Scientist: The target is a START domain-containing protein from Methylococcales, annotated as coenzyme Q-binding protein COQ10. The site lies around an oily stretch of helix, and the binder is a helical minibinder of 83 residues.

Target sequence: MSSFHKQVTVHYTADQMYELVNDINAYSTFIPLCVSSEVHEQDHKLRATIKIAKGKIGFGFTTVNTMEKGRSITMNLENGPFKTLKGVWQFNPLGTEECIISLHFDFDFSNKLLGVALGGLFKQLCDSMVESFRKQAAVRYG

Starting binder: NKLKEAIKDKAKEIVFIYNMVKDDDDPELNEKLYEVMVDELYEVVEDNSDDEIDEYELKEFMLDELKEEGINELFKALIKKLQ

Computed backbone of the complex, before any changes:
């Protein structure tokens, strides 16, 4: 079992950052490693499919997302090269104009070779996402 | 026999994934992939052999074959060694 955790404090509200992070269709326009992102609602479940790549190496995965508006997005694996995958975004207010955003993933790849080859890319995606959202907040909200 | 078939089945899986993820421009990654492949093949041999097998000796044999001759030659050499 591998994990990733990162958090940053930003000068935007939890509601603002939640809406930015939950706008999954926009990811491929500003997250460098994300080559495509799609959201599809079926059977009252929100599904997100993310494809990532760096050079010749890449993969895609689909999660079923459960949201607590303005507070969290929980991502559970539906499809991808993982044996297990669970992720959580959290948006914790700090007063009226700031929040802490945090990303946590617990994951195992479906084969040890995939873990060796793709684990770094997935962690780089997660790290890049947190930084990309911090930067994108300024673009979207000023 | 069962051992030979188990090795061939694992070999097909390993070759497929290795060719998907290997990077000729990253020898450090490829060495890590080799170590994992050797570990997985050893587990197959251990699980499917009644004979007592020296883990260190077999893993060193497989790793040396990978480094000197490559993945395709490893599988041939391993099957020959265990006949």
């Amino acid at each position: 079992m591998s994990s990733f955790h990162k958090q940053v404090t930003v000068h935007y509200t939890a509601d603002q950052m939640y809406e930015l992070v939950n706008d999954i269709n926009a990811y491929s326009t500003f997250i460098p490693l994300c080559v495509s992102s799609e959201v599809h609602e079926q059977d009252h479940k929100l599904r997100a499919t993310i494809k990532i790549a760096k050079g010749k190496i890449g993969f895609g995965f689909t999660t079923v997302n459960t949201m607590e508006k303005g507070r969290s997005i929980t991502m559970n694996l539906e499809n991808g090269p993982f044996k297990t995958l669970k992720g959580v975004w959290q948006f914790n207010p700090l007063g009226t104009e700031e929040c802490i955003i945090s990303l946590h993933f617990d994951f195992d790849f479906s084969n040890k070779l995939l873990g060796v080859a793709l684990g770094g890319l997935f962690k780089q995606l997660c790290d890049s996402m947190v930084e990309s959202f911090r930067k994108q907040a300024a673009v979207r909200y000023g | 026999n069962k051992l030979k078939e188990a090795i061939k089945d694992k070999a097909k899986e390993i070759v497929f994934i290795y060719n998907m993820v290997k990077d000729d421009d990253d020898p450090e990654l490829n060495e890590k992939l080799y170590e994992v492949m050797v570990d997985e093949l050893y587990e197959v041999v251990e699980d499917n052999s009644d004979d007592e097998i020296d883990e260190y000796e077999l893993k060193e044999f497989m790793l040396d074959e990978l480094k000197e001759e490559g993945i395709n030659e490893l599988f041939k050499a391993l099957i020959k060694k265990l006949q």

Colleague: All structures and binding effects here are computed estimates, untested by experiment. Initially, the binder's first helix lays Ile14, Ile17 and Val21 against target Leu113, Leu114 and Ala117, while its Glu13 hydrogen-bonds to target Asn111. Its second helix brings Leu29, Leu33, Val36 and Met37 against target Lys112, Leu113 and Val116.

Scientist: True or false: the binder with I14Q and V36T binds less tightly than the starting design.

Colleague: False; it is predicted to bind more tightly, and becomes the baseline. In the first helix, Gln14 keeps isoleucine's contact with target Leu113; in the second, Thr36 keeps valine's with Lys112 and Leu113. Polar groups may suit these possibly water-exposed spots, but neither substitution can be credited separately.

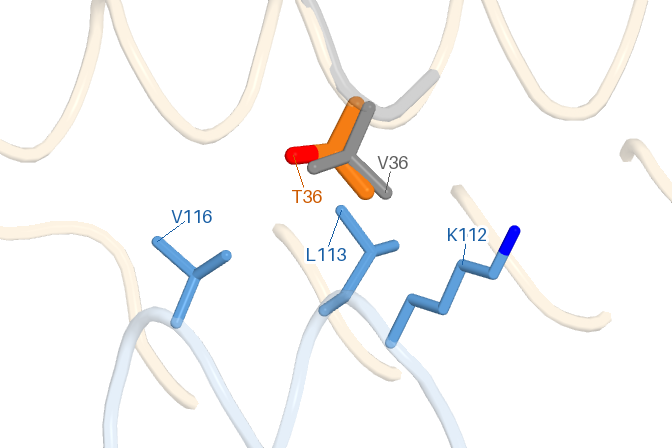
V36T beside target Lys112, Leu113 and Val116, with the old side chain gray, the new one orange and target residues blue. Here and below, any dashes link polar atoms that lie close in one sampled model; the discussion ignores those that don't recur across predictions.

Scientist: Any binding penalty from I17V, L29Y and S49N?

Colleague: Yes, a large predicted one. Binder Ile17 normally touches target Asn111, Leu113 and Leu114, Leu29 touches Val116, and Ser49 sits in a loop without lasting contact. The variant has no reliable placement, and this round cannot show which substitution is responsible.

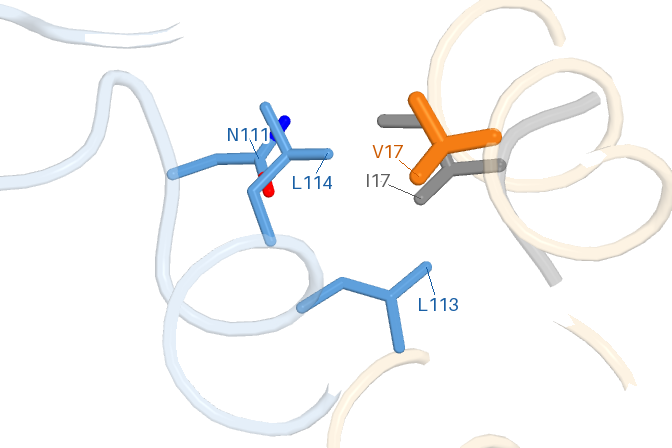
I17V with target Asn111, Leu113 and Leu114.

Scientist: Does L29Y alone make it a weaker binder?

Colleague: Yes, far weaker in the predictions. Leucine's contact with target Val116 gives way to an uncertain pose. Tyrosine's broad ring and hydroxyl probably fit this nonpolar spot poorly, which could account for the previous round.

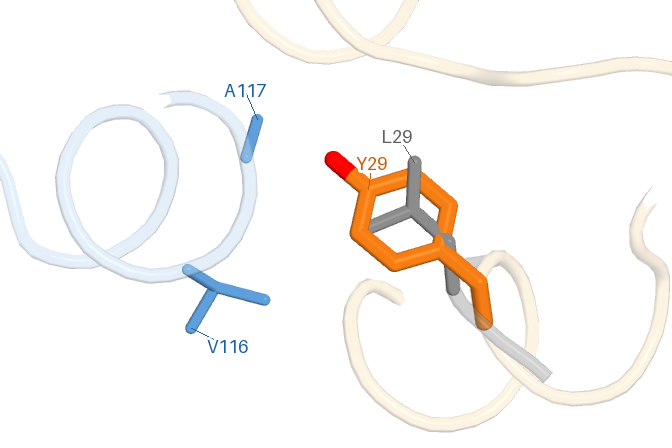
L29Y with target Val116 and Ala117.

Scientist: True or false: D50K binds less tightly than the baseline.

Colleague: False; predicted binding is roughly equal, so the baseline stays. This binder loop position has no consistent target contact with either charge.

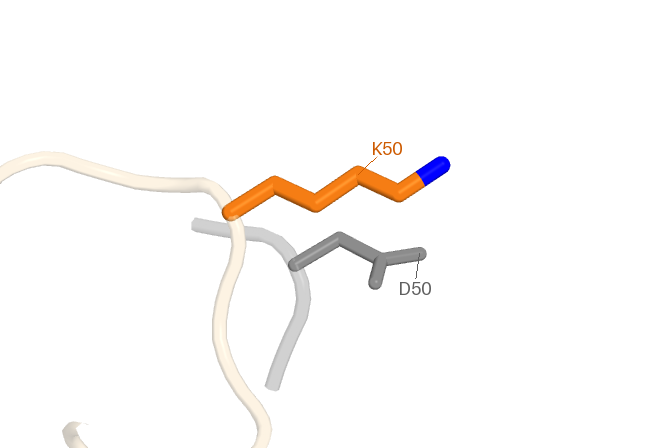
D50K, with no target residue near enough to draw.

Scientist: Any penalty from I17V by itself?

Colleague: None predicted, and no bonus either. Valine is one carbon smaller but still reaches target Asn111, Leu113 and Leu114, so either branched side chain seems adequate. Ile17 stays.

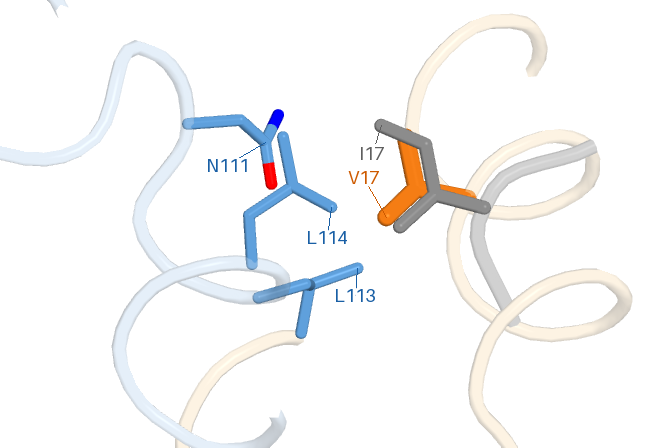
I17V against target Asn111, Leu113 and Leu114.

Scientist: Does K4T weaken binding?

Colleague: No, predicted binding is essentially unchanged, and Lys4 stays. Neither residue engages the target from this early part of the binder's first helix.

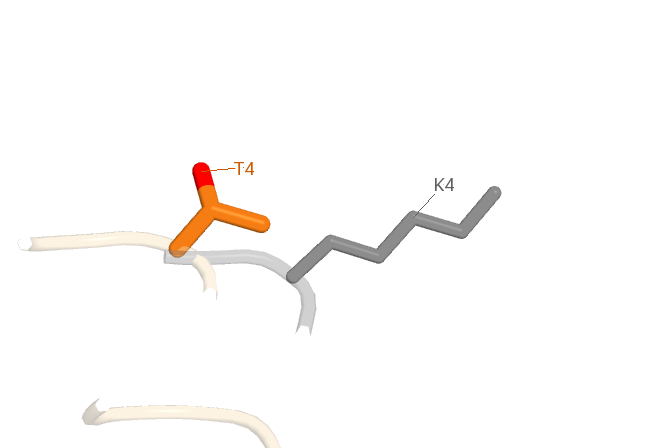
K4T, with no target residue close by.

Scientist: True or false: L29Y with E52K and F75Y binds less tightly.

Colleague: True, it is predicted to bind less tightly. Binder Glu52, in a loop, and Phe75, in the fourth helix, have no regular target contacts to lose. The pose is again uncertain, and displacing leucine from target Val116 is the likely cause.

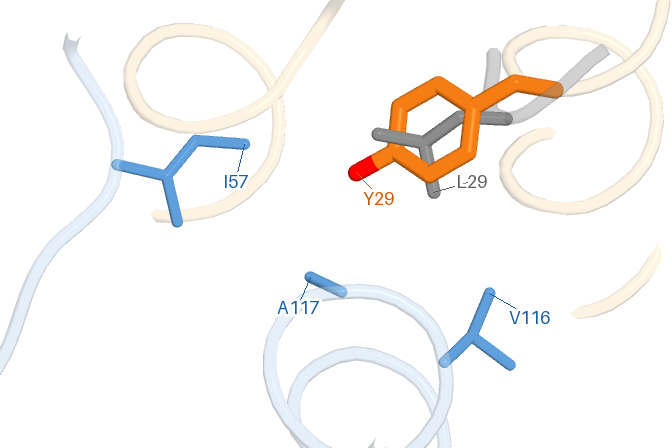
L29Y near target Ile57, Val116 and Ala117.

Scientist: Any penalty from L33E?

Colleague: Yes, a heavy predicted penalty. Binder Leu33 rests on target Leu113 and Val116, whereas glutamate yields no dependable pose. Burying a charge against those oily side chains would mean shedding water with little in return.

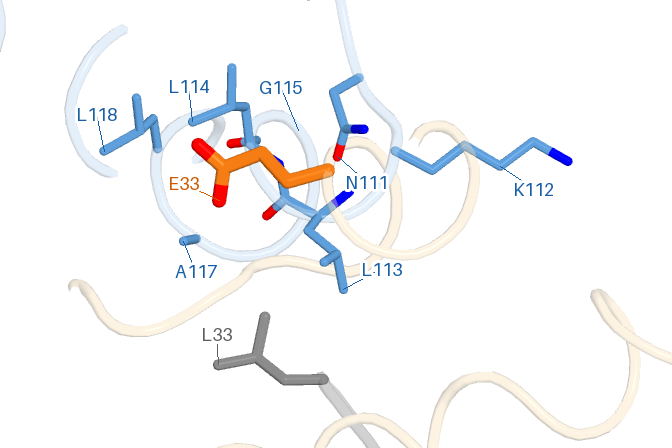
L33E beside the target stretch from Asn111 to Leu118.

Scientist: Do L29Y, L33V and A77E together make a weaker binder?

Colleague: Yes, much weaker by prediction, with no convincing placement. Both binder leucines touching target Val116 change, while Ala77, in the fourth helix, has no stable contact. Tyr29 could explain the loss alone, so this says little about the other two.

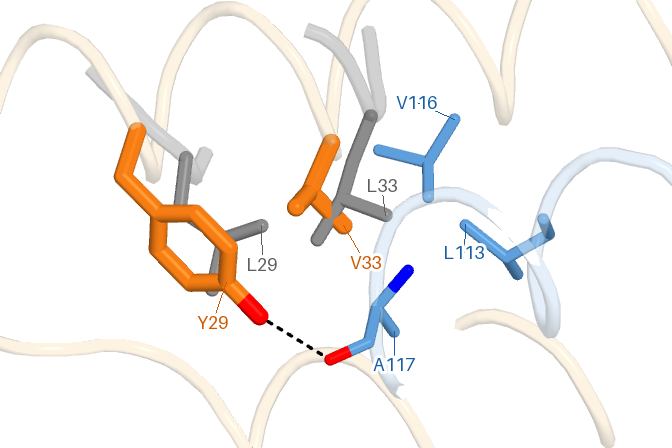
L29Y and L33V with target Leu113, Val116 and Ala117.

Scientist: True or false: L33V alone binds less tightly.

Colleague: False; it is predicted to bind more tightly, and is the new baseline. Where leucine touches target Leu113 and Val116, valine touches Ala117. Binder Met20 gains target Ile57 and Leu118, and binder Asp24 hydrogen-bonds to the backbone of target Lys56. Meanwhile, binder Glu13 and Ile17 let go of Asn111, and Val21 leaves Ala117. The shorter side chain seems to let the binder settle toward the neighbouring strand and loop.

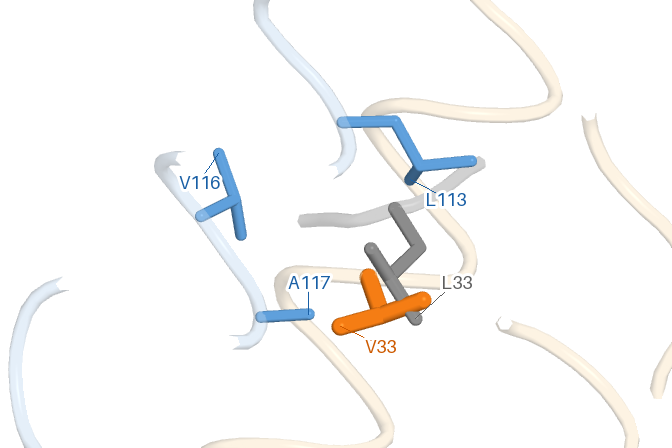
L33V with target Leu113, Val116 and Ala117.

Scientist: Any penalty from V33S?

Colleague: Yes, a large one is predicted. Valine's methyl groups meet target Ala117; with serine, the pose becomes unreliable. Smallness is apparently not enough, and the position also needs nonpolar surface.

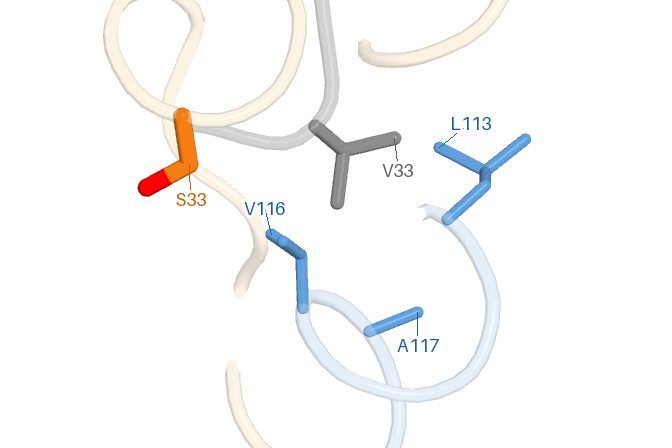
V33S near target Leu113, Val116 and Ala117.

Scientist: Does E40I make it a weaker binder?

Colleague: Yes, weaker in the model. Glu40, in the binder's second helix, grazes target Lys112 and Leu113; isoleucine grazes only Leu113. Some contacts appear, including binder Val21 on Ala117, but Met20 loses Ile57 and Leu118, and Asp23 loses Lys56. The binder may be shifting away from the strand.

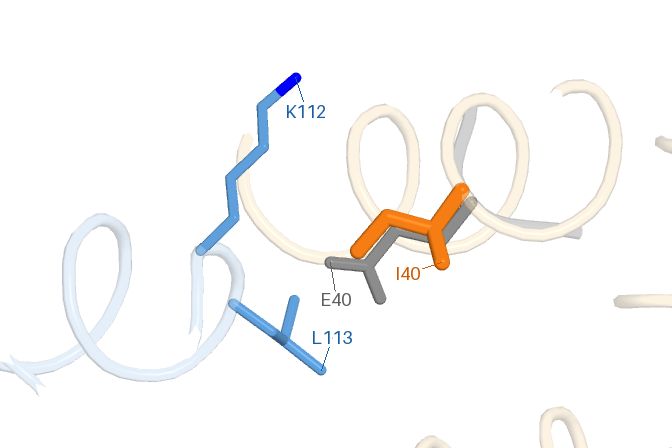
E40I with target Lys112 and Leu113.

Scientist: True or false: V21E binds less tightly.

Colleague: True, predicted binding is far weaker. Binder Val21 now lies against target Ile57, and glutamate leaves no trustworthy pose. A carboxylate is probably a poor partner for that hydrocarbon side chain.

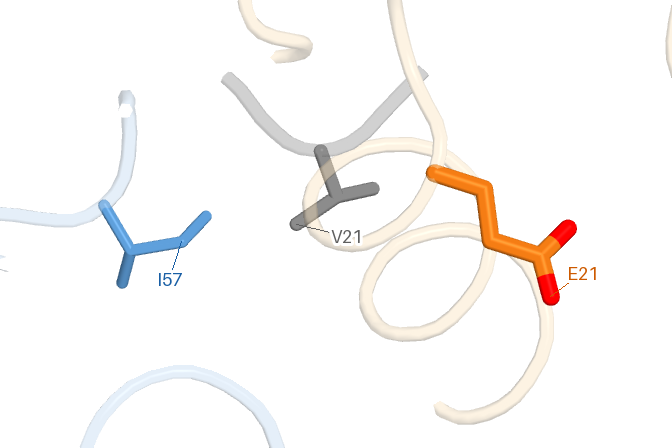
V21E beside target Ile57.

Scientist: Any penalty from E40D?

Colleague: None; it's a predicted bonus, and Asp40 joins the baseline. Aspartate only brushes target Leu113, without glutamate's slight contact with Lys112. A short acidic side chain may suit this edge, but the contacts don't explain the gain.

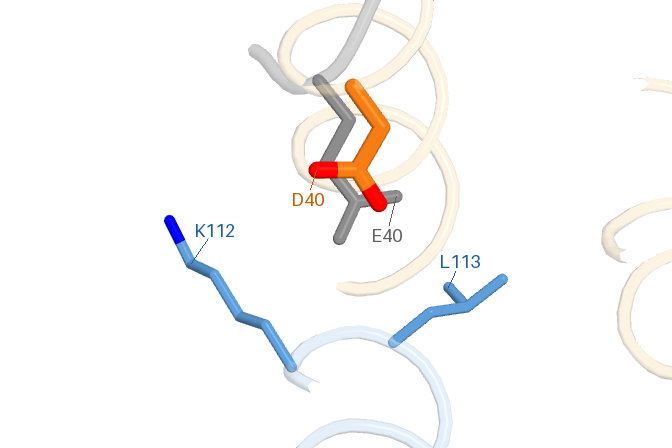
E40D with target Lys112 and Leu113.

Scientist: Does V21L weaken binding?

Colleague: Yes, it is expected to. Leucine still touches target Ile57, and binder Glu13 regains its hydrogen bond to Asn111. However, binder Gln14 loses Leu113, Ile17 loses Ala117, and Asp24 loses its bond to the Lys56 backbone. The extra bulk may nudge the first helix out of position.

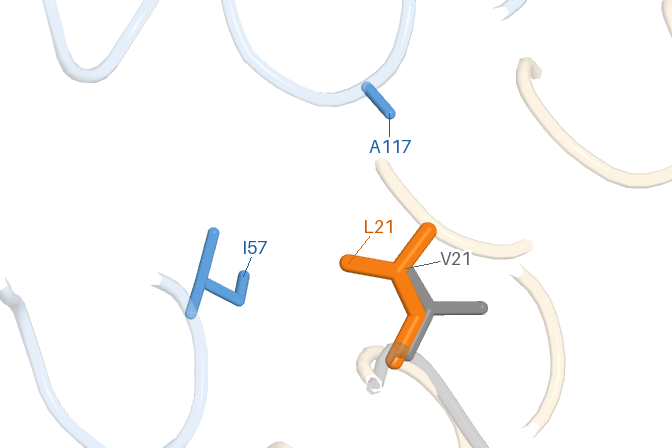
V21L with target Ile57 and Ala117.

Scientist: True or false: L29Y with L58F and I71L binds less tightly.

Colleague: True, much less tightly by prediction, and without a settled pose. Binder Leu29 now contacts target Ile57, while Leu58 and Ile71, in the third and fourth helices, have no persistent contact. Tyrosine is again the suspect, though the others could disturb the binder's fold.

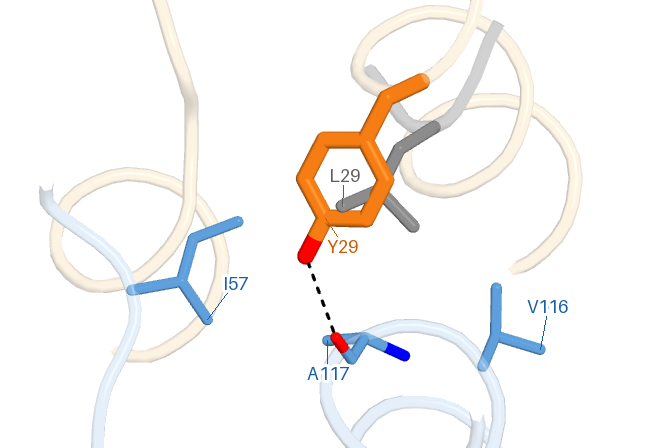
L29Y with target Ile57, Val116 and Ala117.

Scientist: Any penalty from F16P, P27E and E69L?

Colleague: None; they bring a predicted bonus, and all enter the baseline. These positions, in the binder's first, second and third helices, make no steady target contact before or after. Binder Glu13 picks up target Asn111, and Ile17 loses Ala117. Moving prolines could reshape the helices, but the contacts don't explain the gain or single out a substitution.

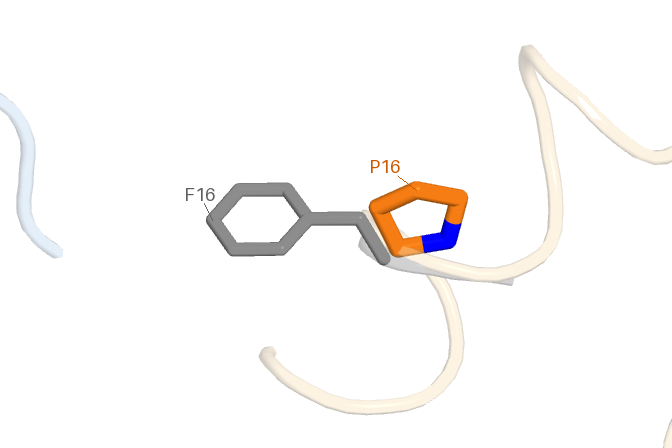
F16P, with no target residue within drawing range.

Scientist: Does M20L make it a weaker binder?

Colleague: Yes, far weaker as modelled. Methionine, in the first helix, spans target Ile57 and Leu118, but leucine reaches only Ile57. Binder Leu29 loses Ile57 too. A long, flexible chain seems to bridge the target's strand and helix where a shorter, branched one cannot.

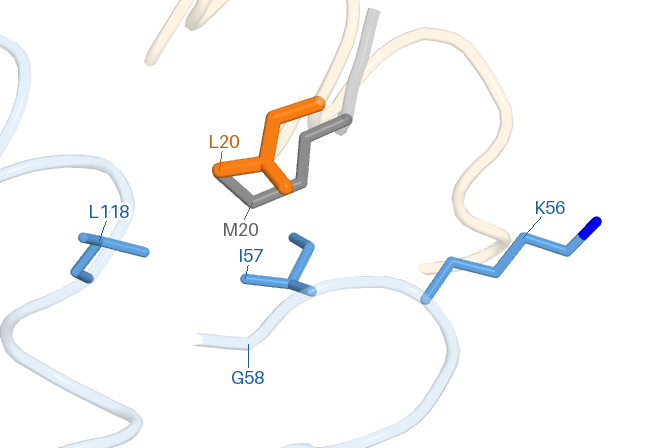
M20L with target Lys56, Ile57, Gly58 and Leu118.

Scientist: True or false: I17F binds less tightly.

Colleague: True, with a large predicted loss. Phenylalanine keeps isoleucine's contacts with target Leu113 and Leu114, while binder Glu13 loses Asn111 and Leu29 gains Ala117. The ring may be too bulky, though these small contact changes hardly explain so large a drop.

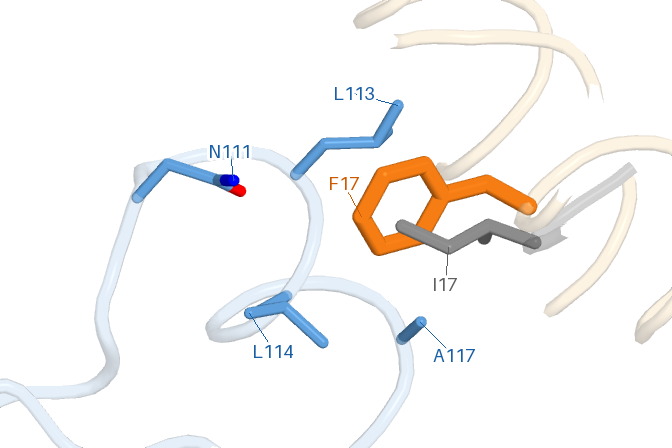
I17F with target Asn111, Leu113, Leu114 and Ala117.

Scientist: Which design is best overall?

Colleague: The one carrying I14Q, F16P, P27E, L33V, V36T, E40D and E69L. It has a confidently modelled interface and is predicted to bind far better than the start.

Final binder: NKLKEAIKDKAKEQVPIYNMVKDDDDEELNEKVYETMVDDLYEVVEDNSDDEIDEYELKEFMLDELKELGINELFKALIKKLQ

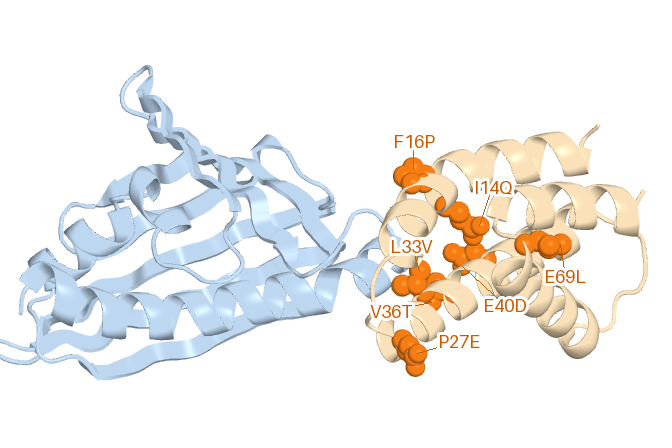
The whole final complex, with the target pale blue, the binder pale orange and side chains that differ from the start as orange spheres.

Scientist: What does this target want from a binder?

Colleague: The predictions favor closely fitted, nonaromatic hydrophobic side chains at the centre. That means isoleucine or valine at binder position 17 against target Leu113 and Leu114, Met20 bridging Ile57 and Leu118, Leu29 on Ile57, Val33 on Val116 and Ala117, and Met37 on Leu113. Position 21 does best as valine, although it makes no direct contact in the final model.

Around that centre, they favor polar binder residues: Glu13 by target Asn111, Gln14 and Thr36 by Leu113, Asp24 bonding to the Lys56 backbone, and aspartate at 40. They argue against aromatic rings at 17 or 29, glutamate at 21 or 33, serine at 33, leucine at 20 or 21, and isoleucine at 40.